# Mutating a minibinder against 3-oxoacyl-[acyl-carrier protein] reductase

The starting design is a 71-residue, three-helix minibinder modelled on its target, 3-oxoacyl-[acyl-carrier protein] reductase, an enzyme of fatty acid synthesis.

Target sequence: MKKLANKVAVITGASKGIGAGIAKSLAAEGASVVVNYASAKAGADKVVAEIVANGGKAIAVQGNVSKAEDVTRLFAETAKAFGAVDILVNNAGVYKFGAIEQINEADFHHQFDTNVLGLLLATQGALKTFNEAGGSIINIGSIVSNVAPVGSSIYTATKGAVDAITHVLSKELGSRKIRVNSINPGMVETEGTHSAGFIGSDFQAEQERTAPLGRIGQPEDIALVAVFLASEESRWLTGETLLAGGGVR

Starting design: SEEIEAKAAELYVLFTELLEEAKEKGNKFVTEMVQWIMYFGFVSPEIDDPKENVDSAEDMYKNSKELLDKS

In silico complex, binder last:
Amino acid sequence: MKKLANKVAVITGASKGIGAGIAKSLAAEGASVVVNYASAKAGADKVVAEIVANGGKAIAVQGNVSKAEDVTRLFAETAKAFGAVDILVNNAGVYKFGAIEQINEADFHHQFDTNVLGLLLATQGALKTFNEAGGSIINIGSIVSNVAPVGSSIYTATKGAVDAITHVLSKELGSRKIRVNSINPGMVETEGTHSAGFIGSDFQAEQERTAPLGRIGQPEDIALVAVFLASEESRWLTGETLLAGGGVR
Amino acid sequence: SEEIEAKAAELYVLFTELLEEAKEKGNKFVTEMVQWIMYFGFVSPEIDDPKENVDSAEDMYKNSKELLDKS
């Protein structure tokens, strides 16, 4: 039997990359999946088409997680299509690096509104229709909260906030049988890395030389962890922030 | 689209050249910052508008170049 048979999952920011990989893997394990996207409808439709072609169930729902009315609609459409939510994956986010003397208010608000406020709003929306039997909330953090890269003050702060929120909400939602964990990825190959020429580059080779497991990640490396955290196999894990970077820390 | 993908590839070349220039000048800060920008790629996993991703990468390139030129 599929690990997530009859479960309903909402994945924010799921039109490409890690989010799309998670959506496909949860659907492959039997979940009905809502592919949320902000503006990339074509990418989201492609993810849904692939899931359906493989015998899964999915819909795409447009919504900017930083907008409360978009989140309300996202979960109304989820309930209409599939019913109560069992799994929420907070993956939507943005980043922009800059030296401390180059940051500005607009970049600050864009990153915090999406990465932090959007996560909180999506969680609030999901909780209104969450299955009374409980389930799993999975936050996509980043290795940066551990590594603290130069030039990442705003982005790293948002991912540090995600770690803290994971800890707090795991305590608040435990009585509802809702587990809250994060996956903190390292470097993951995505559609954009192919088109930009990263694959096969000297830069990629340098990154792989320093990684303990000797390679950059694939979306499925993160998606398998998400399947585990969504399933009963992780029933004793809540409040954990899991580094998934092949040993890079 | 093909135009956005071509621009992303151009930005990768520009970041590679900037990294080499920063290393030649001994600018450790710009070297490390550009390495991290390239580590994340030019496309945020969560920014699903490809044009917004490219525009953000262009801003990061311009800002990194400005820091190097002032050093």
């Amino acid at each position: 039997m599929k690990k997530l048979a009859n479960k309903v999952a909402v994945i924010t920011g799921a039109s490409k990359g890690i989010g799309a990989g998670i959506a496909k893997s949860l659907a492959a394990e039997g979940a009905s999946v809502v592919v949320n996207y902000a503006s990339a409808k074509a990418g989201a439709d492609k993810v849904v088409a692939e899931i359906v072609a493989n015998g899964g169930k999915a819909i795409a729902v447009q919504g900017n997680v930083s907008k409360a009315e978009d989140v309300t609609r996202l979960f109304a459409e989820t309930a209409k299509a599939f019913g109560a939510v069992d799994i929420l994956v907070n993956n939507a986010g943005v980043y922009k690096f800059g030296a401390i003397e180059q940051i500005n208010e607009a970049d600050f608000h864009h990153q915090f509104d999406t990465n932090v406020l959007g996560l909180l709003l999506a969680t609030q929306g999901a909780l209104k229709t969450f299955n009374e039997a409980g389930g799993s909330i999975i936050n996509i953090g980043s290795i940066v909260s551990n590594v603290a890269p130069v030039g990442s003050s705003i982005y790293t702060a948002t991912k540090g906030a995600v770690d803290a929120i994971t800890h707090v909400l795991s305590k608040e939602l435990g009585s509802r049988k809702i587990r809250v964990n994060s996956i903190n990825p390292g470097m993951v190959e995505t559609e954009g890395t192919h088109s930009a020429g990263f694959i096969g580059s000297d830069f990629q080779a340098e990154q792989e030389r320093t990684a303990p497991l000797g390679r950059i990640g694939q979306p499925e490396d993160i998606a398998l962890v998400a399947v585990f955290l969504a399933s009963e196999e992780s029933r004793w894990l809540t409040g954990e922030t899991l580094l998934a970077g092949g040993g890079v820390r | 689209s093909e135009e956005i993908e071509a621009k992303a590839a151009e930005l990768y070349v520009l970041f590679t050249e900037l990294l080499e220039e920063a290393k030649e000048k001994g600018n450790k800060f710009v070297t490390e910052m550009v390495q991290w920008i390239m580590y994340f790629g030019f496309v945020s996993p969560e920014i699903d508008d490809p044009k917004e991703n490219v525009d953000s990468a262009e801003d990061m390139y311009k800002n990194s170049k400005e820091l190097l030129d002032k050093s």

The binder's helix 2 lays W36, Y39 and F40 across a largely hydrophobic surface that includes target Y95, F97 and M187. The following loop reaches target K16 and S39. Helix 3 runs past target K96 and Q102, while helix 1 meets the target loop around A196.

All structures and binding changes here are computed rather than measured. Each design is made from, and compared with, the best so far, called the reference. Residues belong to the binder unless marked as the target's.

## Y39N and V43A

In helix 2, Y39 touches target G186 and M187, hydrogen-bonding to the latter's backbone, and V43 meets target G192. Our calculations indicate that Y39N with V43A is roughly neutral toward complex formation, so the reference stays. N39 still touches target M187, and the A43 backbone bonds to target T190, which may offset the lost bulk.

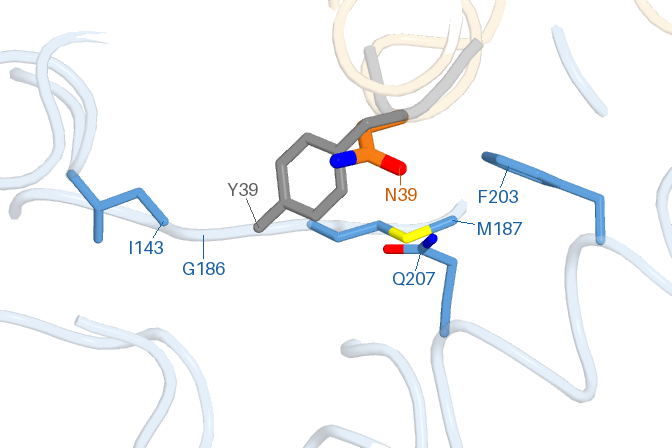
Y39N, with the old side chain gray, the new one orange, and target residues including G186, M187 and F203 blue. Dashes in these pictures mark polar contacts in a single prediction; some don't hold up in repeat predictions, and the text doesn't count them.

## E32F and F42P

Also in helix 2, E32 rests against target V150, and F42 against target A196 and F198. E32F with F42P makes predicted binding little different, and neither is kept. F32 only grazes target V150, while P42 retains target A196. Neither original side chain appears essential here.

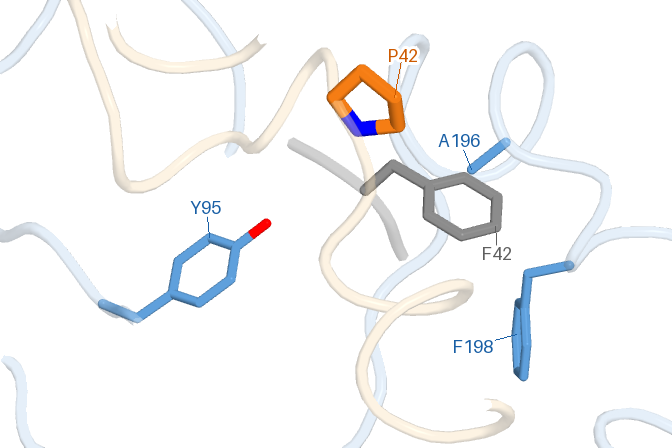
F42P beside target Y95, A196 and F198.

## F42E and D49P

F42E puts a charge where the ring meets target A196 and F198, and D49P replaces a loop residue that brushes target S39. The pair is predicted to be neutral for binding and is set aside. The binder shifts, E42 forms a salt bridge with target K16 and touches target Y95, and P49 has no lasting contact. The new charge pairing may balance the lost hydrophobic contact.

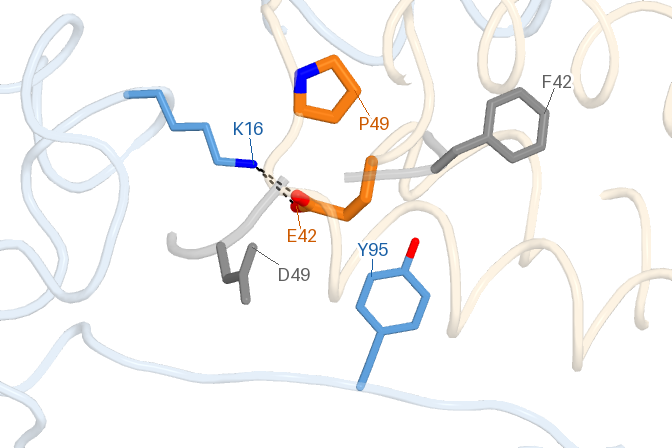
F42E and D49P with target K16 and Y95, the old binder overlaid on the new pose.

## E46N and D59E

Loop residue E46 lies along target N91, A92 and G93 and pairs with target K159, while D59 in helix 3 pairs with target K96. Once E46N and D59E are introduced, the design becomes a tighter binder in the prediction, and it is the new reference.

N46 only skims target K16, G93 and Y95. E59 keeps the salt bridge, though near the like charge of target D107. Elsewhere, W36 gains target M187, and Y39 bonds to the backbone of target V188. Removing a carboxylate from a close-fitting site may let helix 2 settle better, but neither mutation can be credited alone.

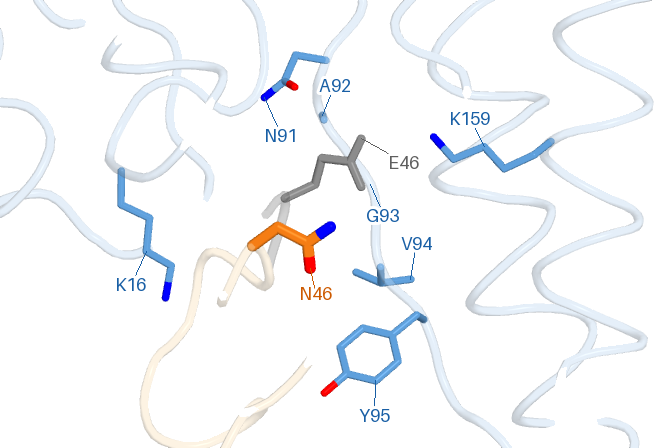
E46N among target K16, N91, G93, Y95 and K159.

## A8K and F40H

A8 in helix 1 now has no stable partner, whereas F40 sits among target Y95, F97 and Y155. Against the reference, A8K with F40H is predicted to be far worse and is dropped. K8 reaches target S195. H40 keeps the aromatic neighbours but loses a backbone hydrogen bond to target Y95. A more polar ring probably suits this cluster poorly, although K8 may contribute.

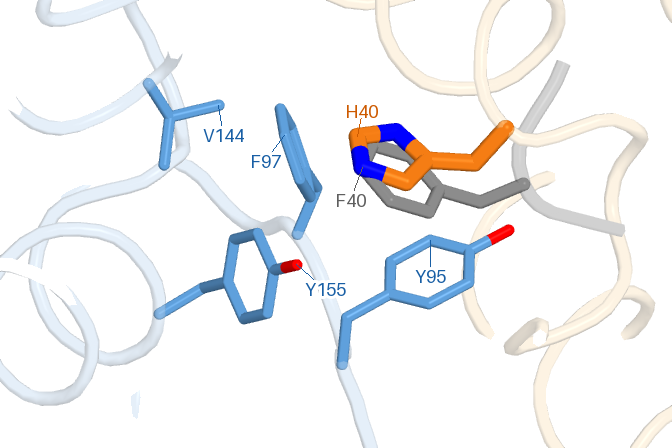
F40H with target Y95, F97, V144 and Y155.

## M60V and L67Q

In helix 3, M60 spans target Y95, K96 and F97, and L67 covers target A99 and Q102. Our calculations indicate that M60V with L67Q strongly disfavors complex formation, so the reference stands. V60 reaches only target K96, and Q67 makes just glancing contacts. Lost hydrophobic coverage at either site could explain the decline.

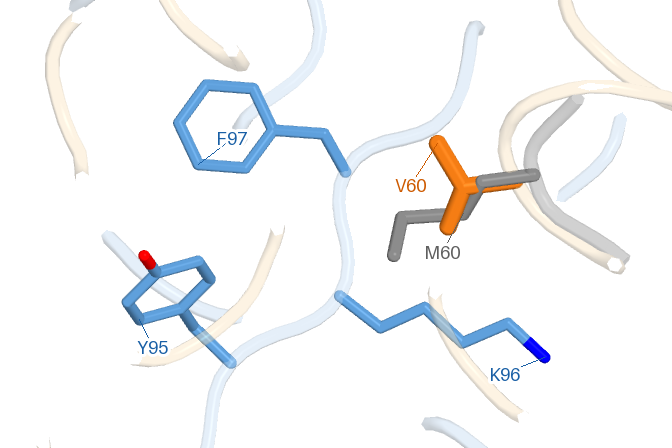
M60V facing target Y95, K96 and F97.

## F42I and L67A

In the reference, the F42 backbone bonds to target H194, and L67 leans on target A99 and Q102. F42I with L67A makes predicted binding much weaker, and both are discarded. I42 loses that bond, and A67 scarcely reaches target Q102. Position 42 tolerated substitutions earlier, so suspicion falls on the shortened leucine, though those tests used a different reference.

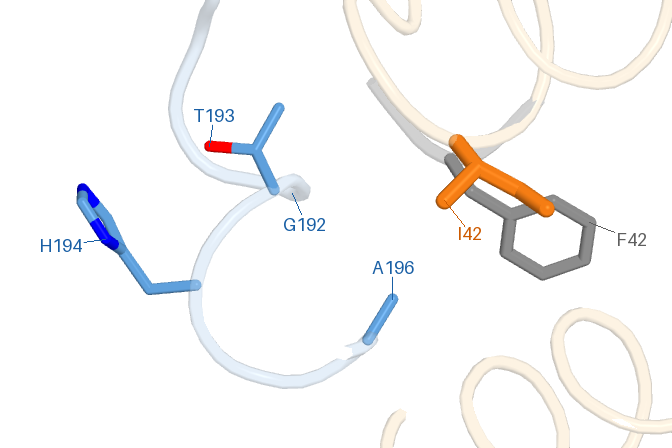
F42I near target G192, T193, H194 and A196.

## A6E and Y39F

A6 in helix 1 makes no regular contact, while Y39 touches target M187 and bonds to the backbone of target V188. A6E with Y39F is computed to be neutral for binding and is not adopted. E6 remains free, and F39 lies against target M187, V188 and F203. Ring packing seems able to stand in for the hydroxyl's bond.

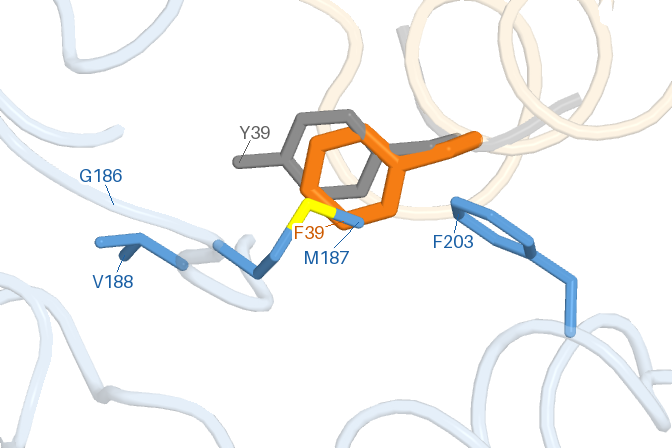
Y39F with target G186, M187, V188 and F203.

## F40I and E52F

F40 occupies the target's aromatic cluster, and E52 in helix 3 hydrogen-bonds to target H110. Once F40I and E52F are introduced, the design is expected to bind more weakly, so it is left behind. The binder shifts. I40 touches the cluster and target V144 without the backbone bond to target Y95, and F52 simply rests on target H110. Altered shape or the lost hydrogen bonds may be responsible.

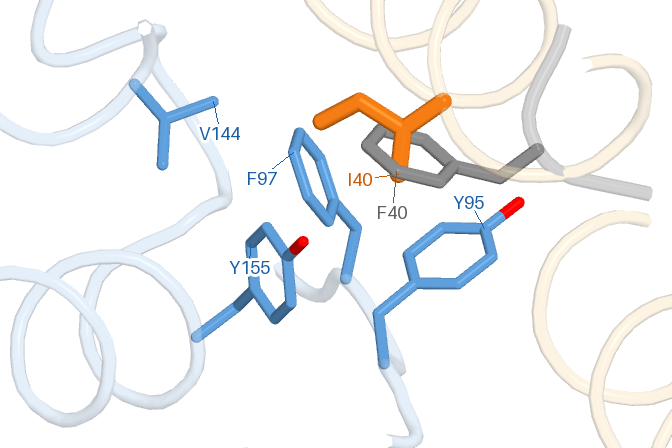
F40I among target Y95, F97, V144 and Y155.

## V43Y and M60Q

V43 touches target E189 and shares a backbone hydrogen bond with target T190, while M60 covers target Y95 through F97. Compared with the reference, V43Y with M60Q is predicted to be worse and is not kept. Y43 gains broad contact, including target M187, F198 and F203. Q60 bonds to the backbone of target F97 but, like V60, loses target Y95. That loss may outweigh the gains, or the tyrosine may crowd its site.

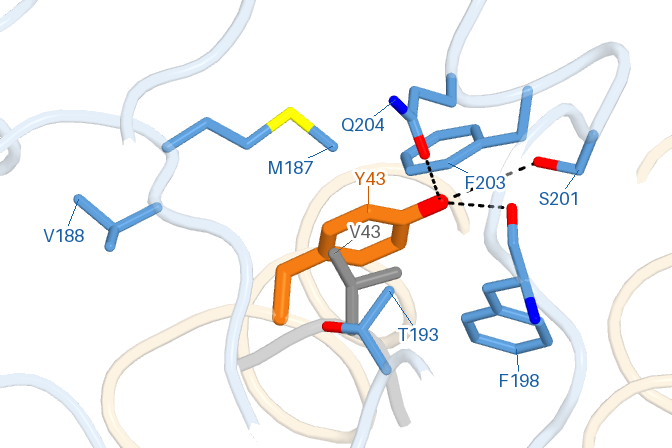
V43Y with target M187, T193, F198, S201 and F203.

## S56Q and L67I

In helix 3, S56 lightly brushes target Y95 and K96, and L67 contacts target A99 and Q102. Our calculations indicate that S56Q with L67I disfavors complex formation, leaving the reference unchanged. Q56 bonds to the backbone of target Y95 and meets target K96, but I67 loses target A99. Leucine's shape may matter, though the effect of Q56 is not separated.

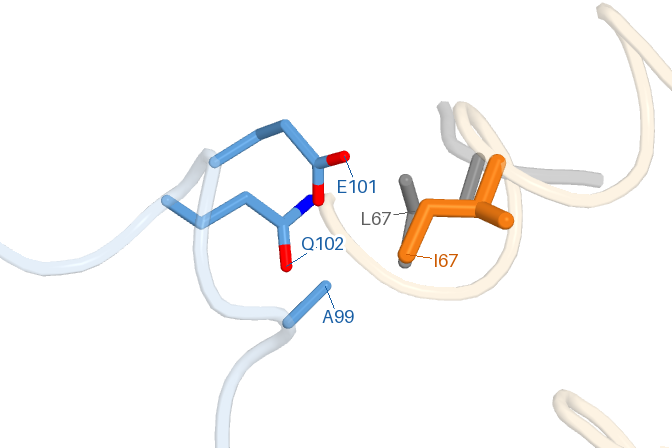
L67I beside target A99, E101 and Q102.

## Y12L and V43I

Y12 in helix 1 rests on target F198, and V43 meets target E189 and T190. Y12L with V43I makes modelled binding about the same, and neither is carried forward. L12 moves to target A196 and I199, while I43 preserves valine's contacts. Both sites seem to accept these hydrophobic substitutes.

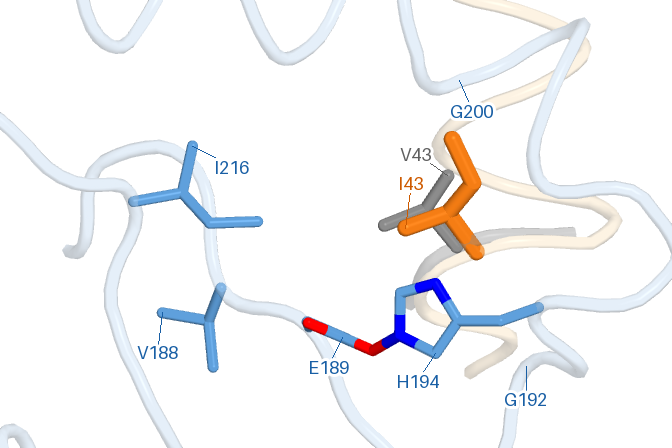
V43I near target V188, E189, G192 and I216.

## G41V and N53E

G41 in helix 2 bonds through its backbone to target Y95, which N53 in helix 3 only grazes. G41V with N53E is predicted to be favorable for binding, and this design becomes the reference. Both new side chains press against target Y95. E53 also hydrogen-bonds to it and forms a salt bridge with target K16. Enclosing the ring and pairing the charge plausibly help, in unknown shares.

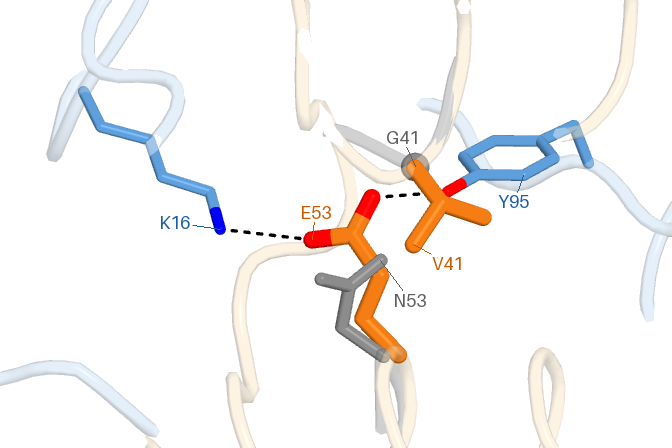
N53E and G41V with target K16 and Y95.

## Y12L and M60Y

Y12 now bonds to the backbone of target F198, and M60 still spans target Y95 through F97. Against the reference, Y12L with M60Y is computed to be far worse and is dropped. L12 hardly reaches target F198. Y60 bonds to the backbone of target F97, but both it and V41 lose target Y95. Since Y12L was tolerated earlier, M60Y is the likelier cause.

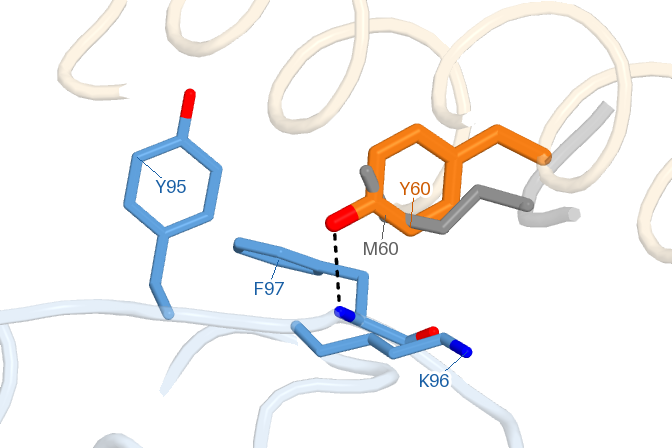
M60Y facing target Y95, K96 and F97.

## Y12F and Q35R

Y12F removes the hydroxyl that bonds to target F198, and Q35R changes a helix 2 residue lying against target F203. Our calculations indicate that the pair is neutral toward complex formation, so the reference stays. F12 touches target G197, and R35 keeps target F203. The hydrogen bond from Y12 appears dispensable.

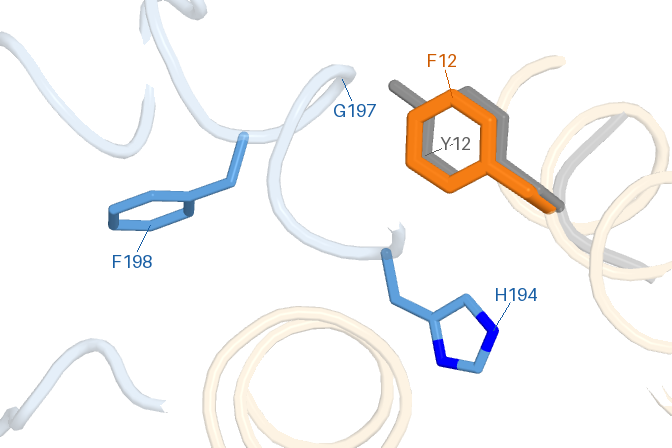
Y12F beside target H194, G197 and F198.

## I47V and E53K

Loop residue I47 contacts target V94 and Y95, with a backbone bond to target K16. E53 engages target K16 and Y95. I47V with E53K makes predicted binding weaker, and both are discarded. V47 loses target V94, while K53 loses the salt bridge and only skims target Y95. The charge reversal is a likely cause, though the smaller valine may add to it.

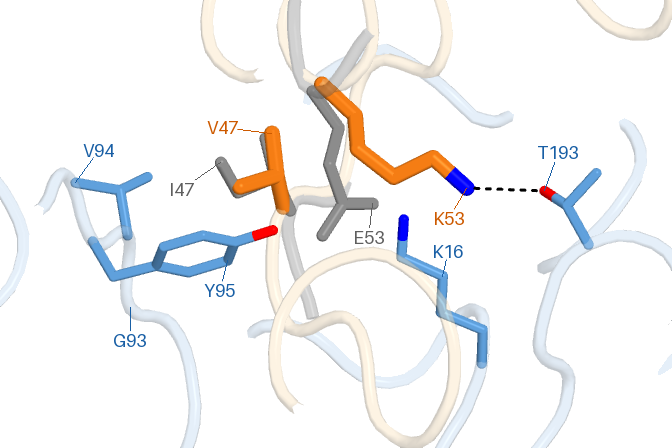
I47V and E53K with target K16, V94 and Y95.

## M33Q and E52S

M33 in helix 2 lies over target G98 and G151, and E52 bonds to target H110. Once M33Q and E52S are introduced, the design becomes a weaker binder in the prediction and is not kept. Q33 makes only faint contacts, and S52 has no persistent partner. Glutamine may be too polar for the glycine patch, or serine too short to reach the histidine.

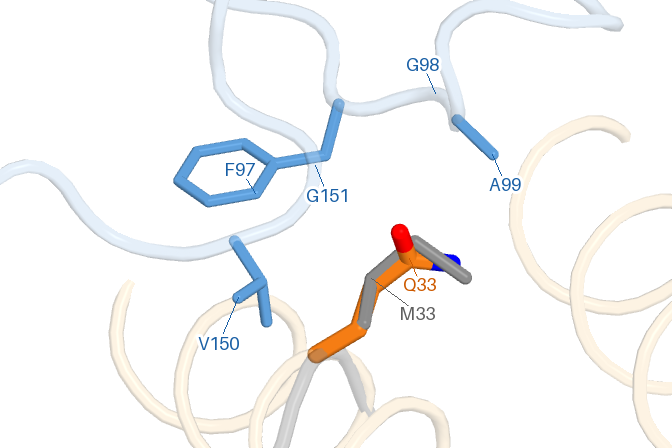
M33Q near target G98, A99, V150 and G151.

## Y12E and F29I

Y12 bonds to the backbone of target F198, and F29 in helix 2 covers target A99 and V150. Y12E with F29I is predicted to be about equivalent to the reference, which stays. E12 bonds to target S195, and I29 merely brushes target V150. L67 also loses its contacts, so the contacts alone do not explain this tolerance.

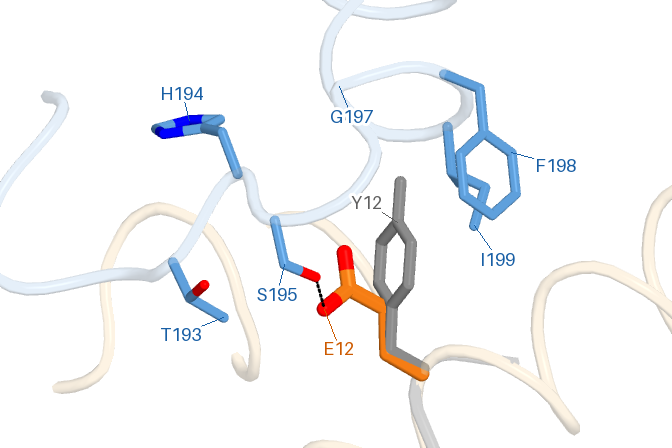
Y12E with target H194, S195, G197 and F198.

## The final design

The best design carries G41V, E46N, N53E and D59E. It is predicted to bind far better than the start, with a confidently modelled interface.

Final sequence: SEEIEAKAAELYVLFTELLEEAKEKGNKFVTEMVQWIMYFVFVSPNIDDPKEEVDSAEEMYKNSKELLDKS

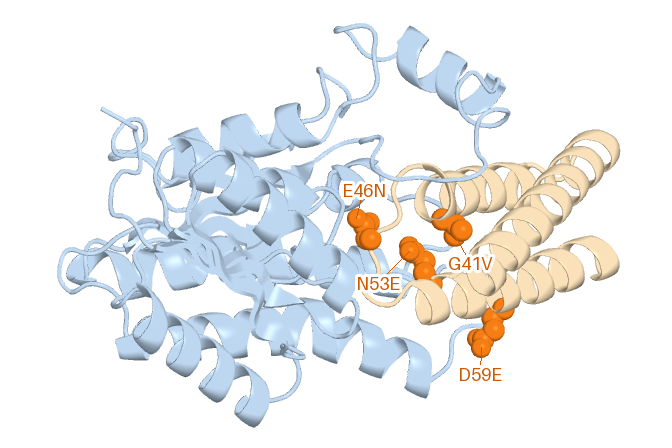
The final complex, with the target pale blue, the binder pale orange and the mutated side chains as orange spheres.

## What this target wants from a binder

The predictions favor hydrophobic coverage of target Y95 and F97, with phenylalanine at binder position 40 and flexible methionine at 60. They also favor valine at 41 together with glutamate at 53, which pairs with target K16, and neutral asparagine at 46 together with glutamate at 59, which pairs with target K96. M33, I47, E52 and L67 look worth keeping, although all this evidence comes from paired mutations. W36 and D48 make extensive contacts but were never varied.

Positions 12 and 39 appear more forgiving, and position 43 accepts alanine or isoleucine. The predictions argue against replacing F40, M60 or L67, or placing a positive charge at 53. They also caution against gaining contacts elsewhere at the expense of those with target Y95.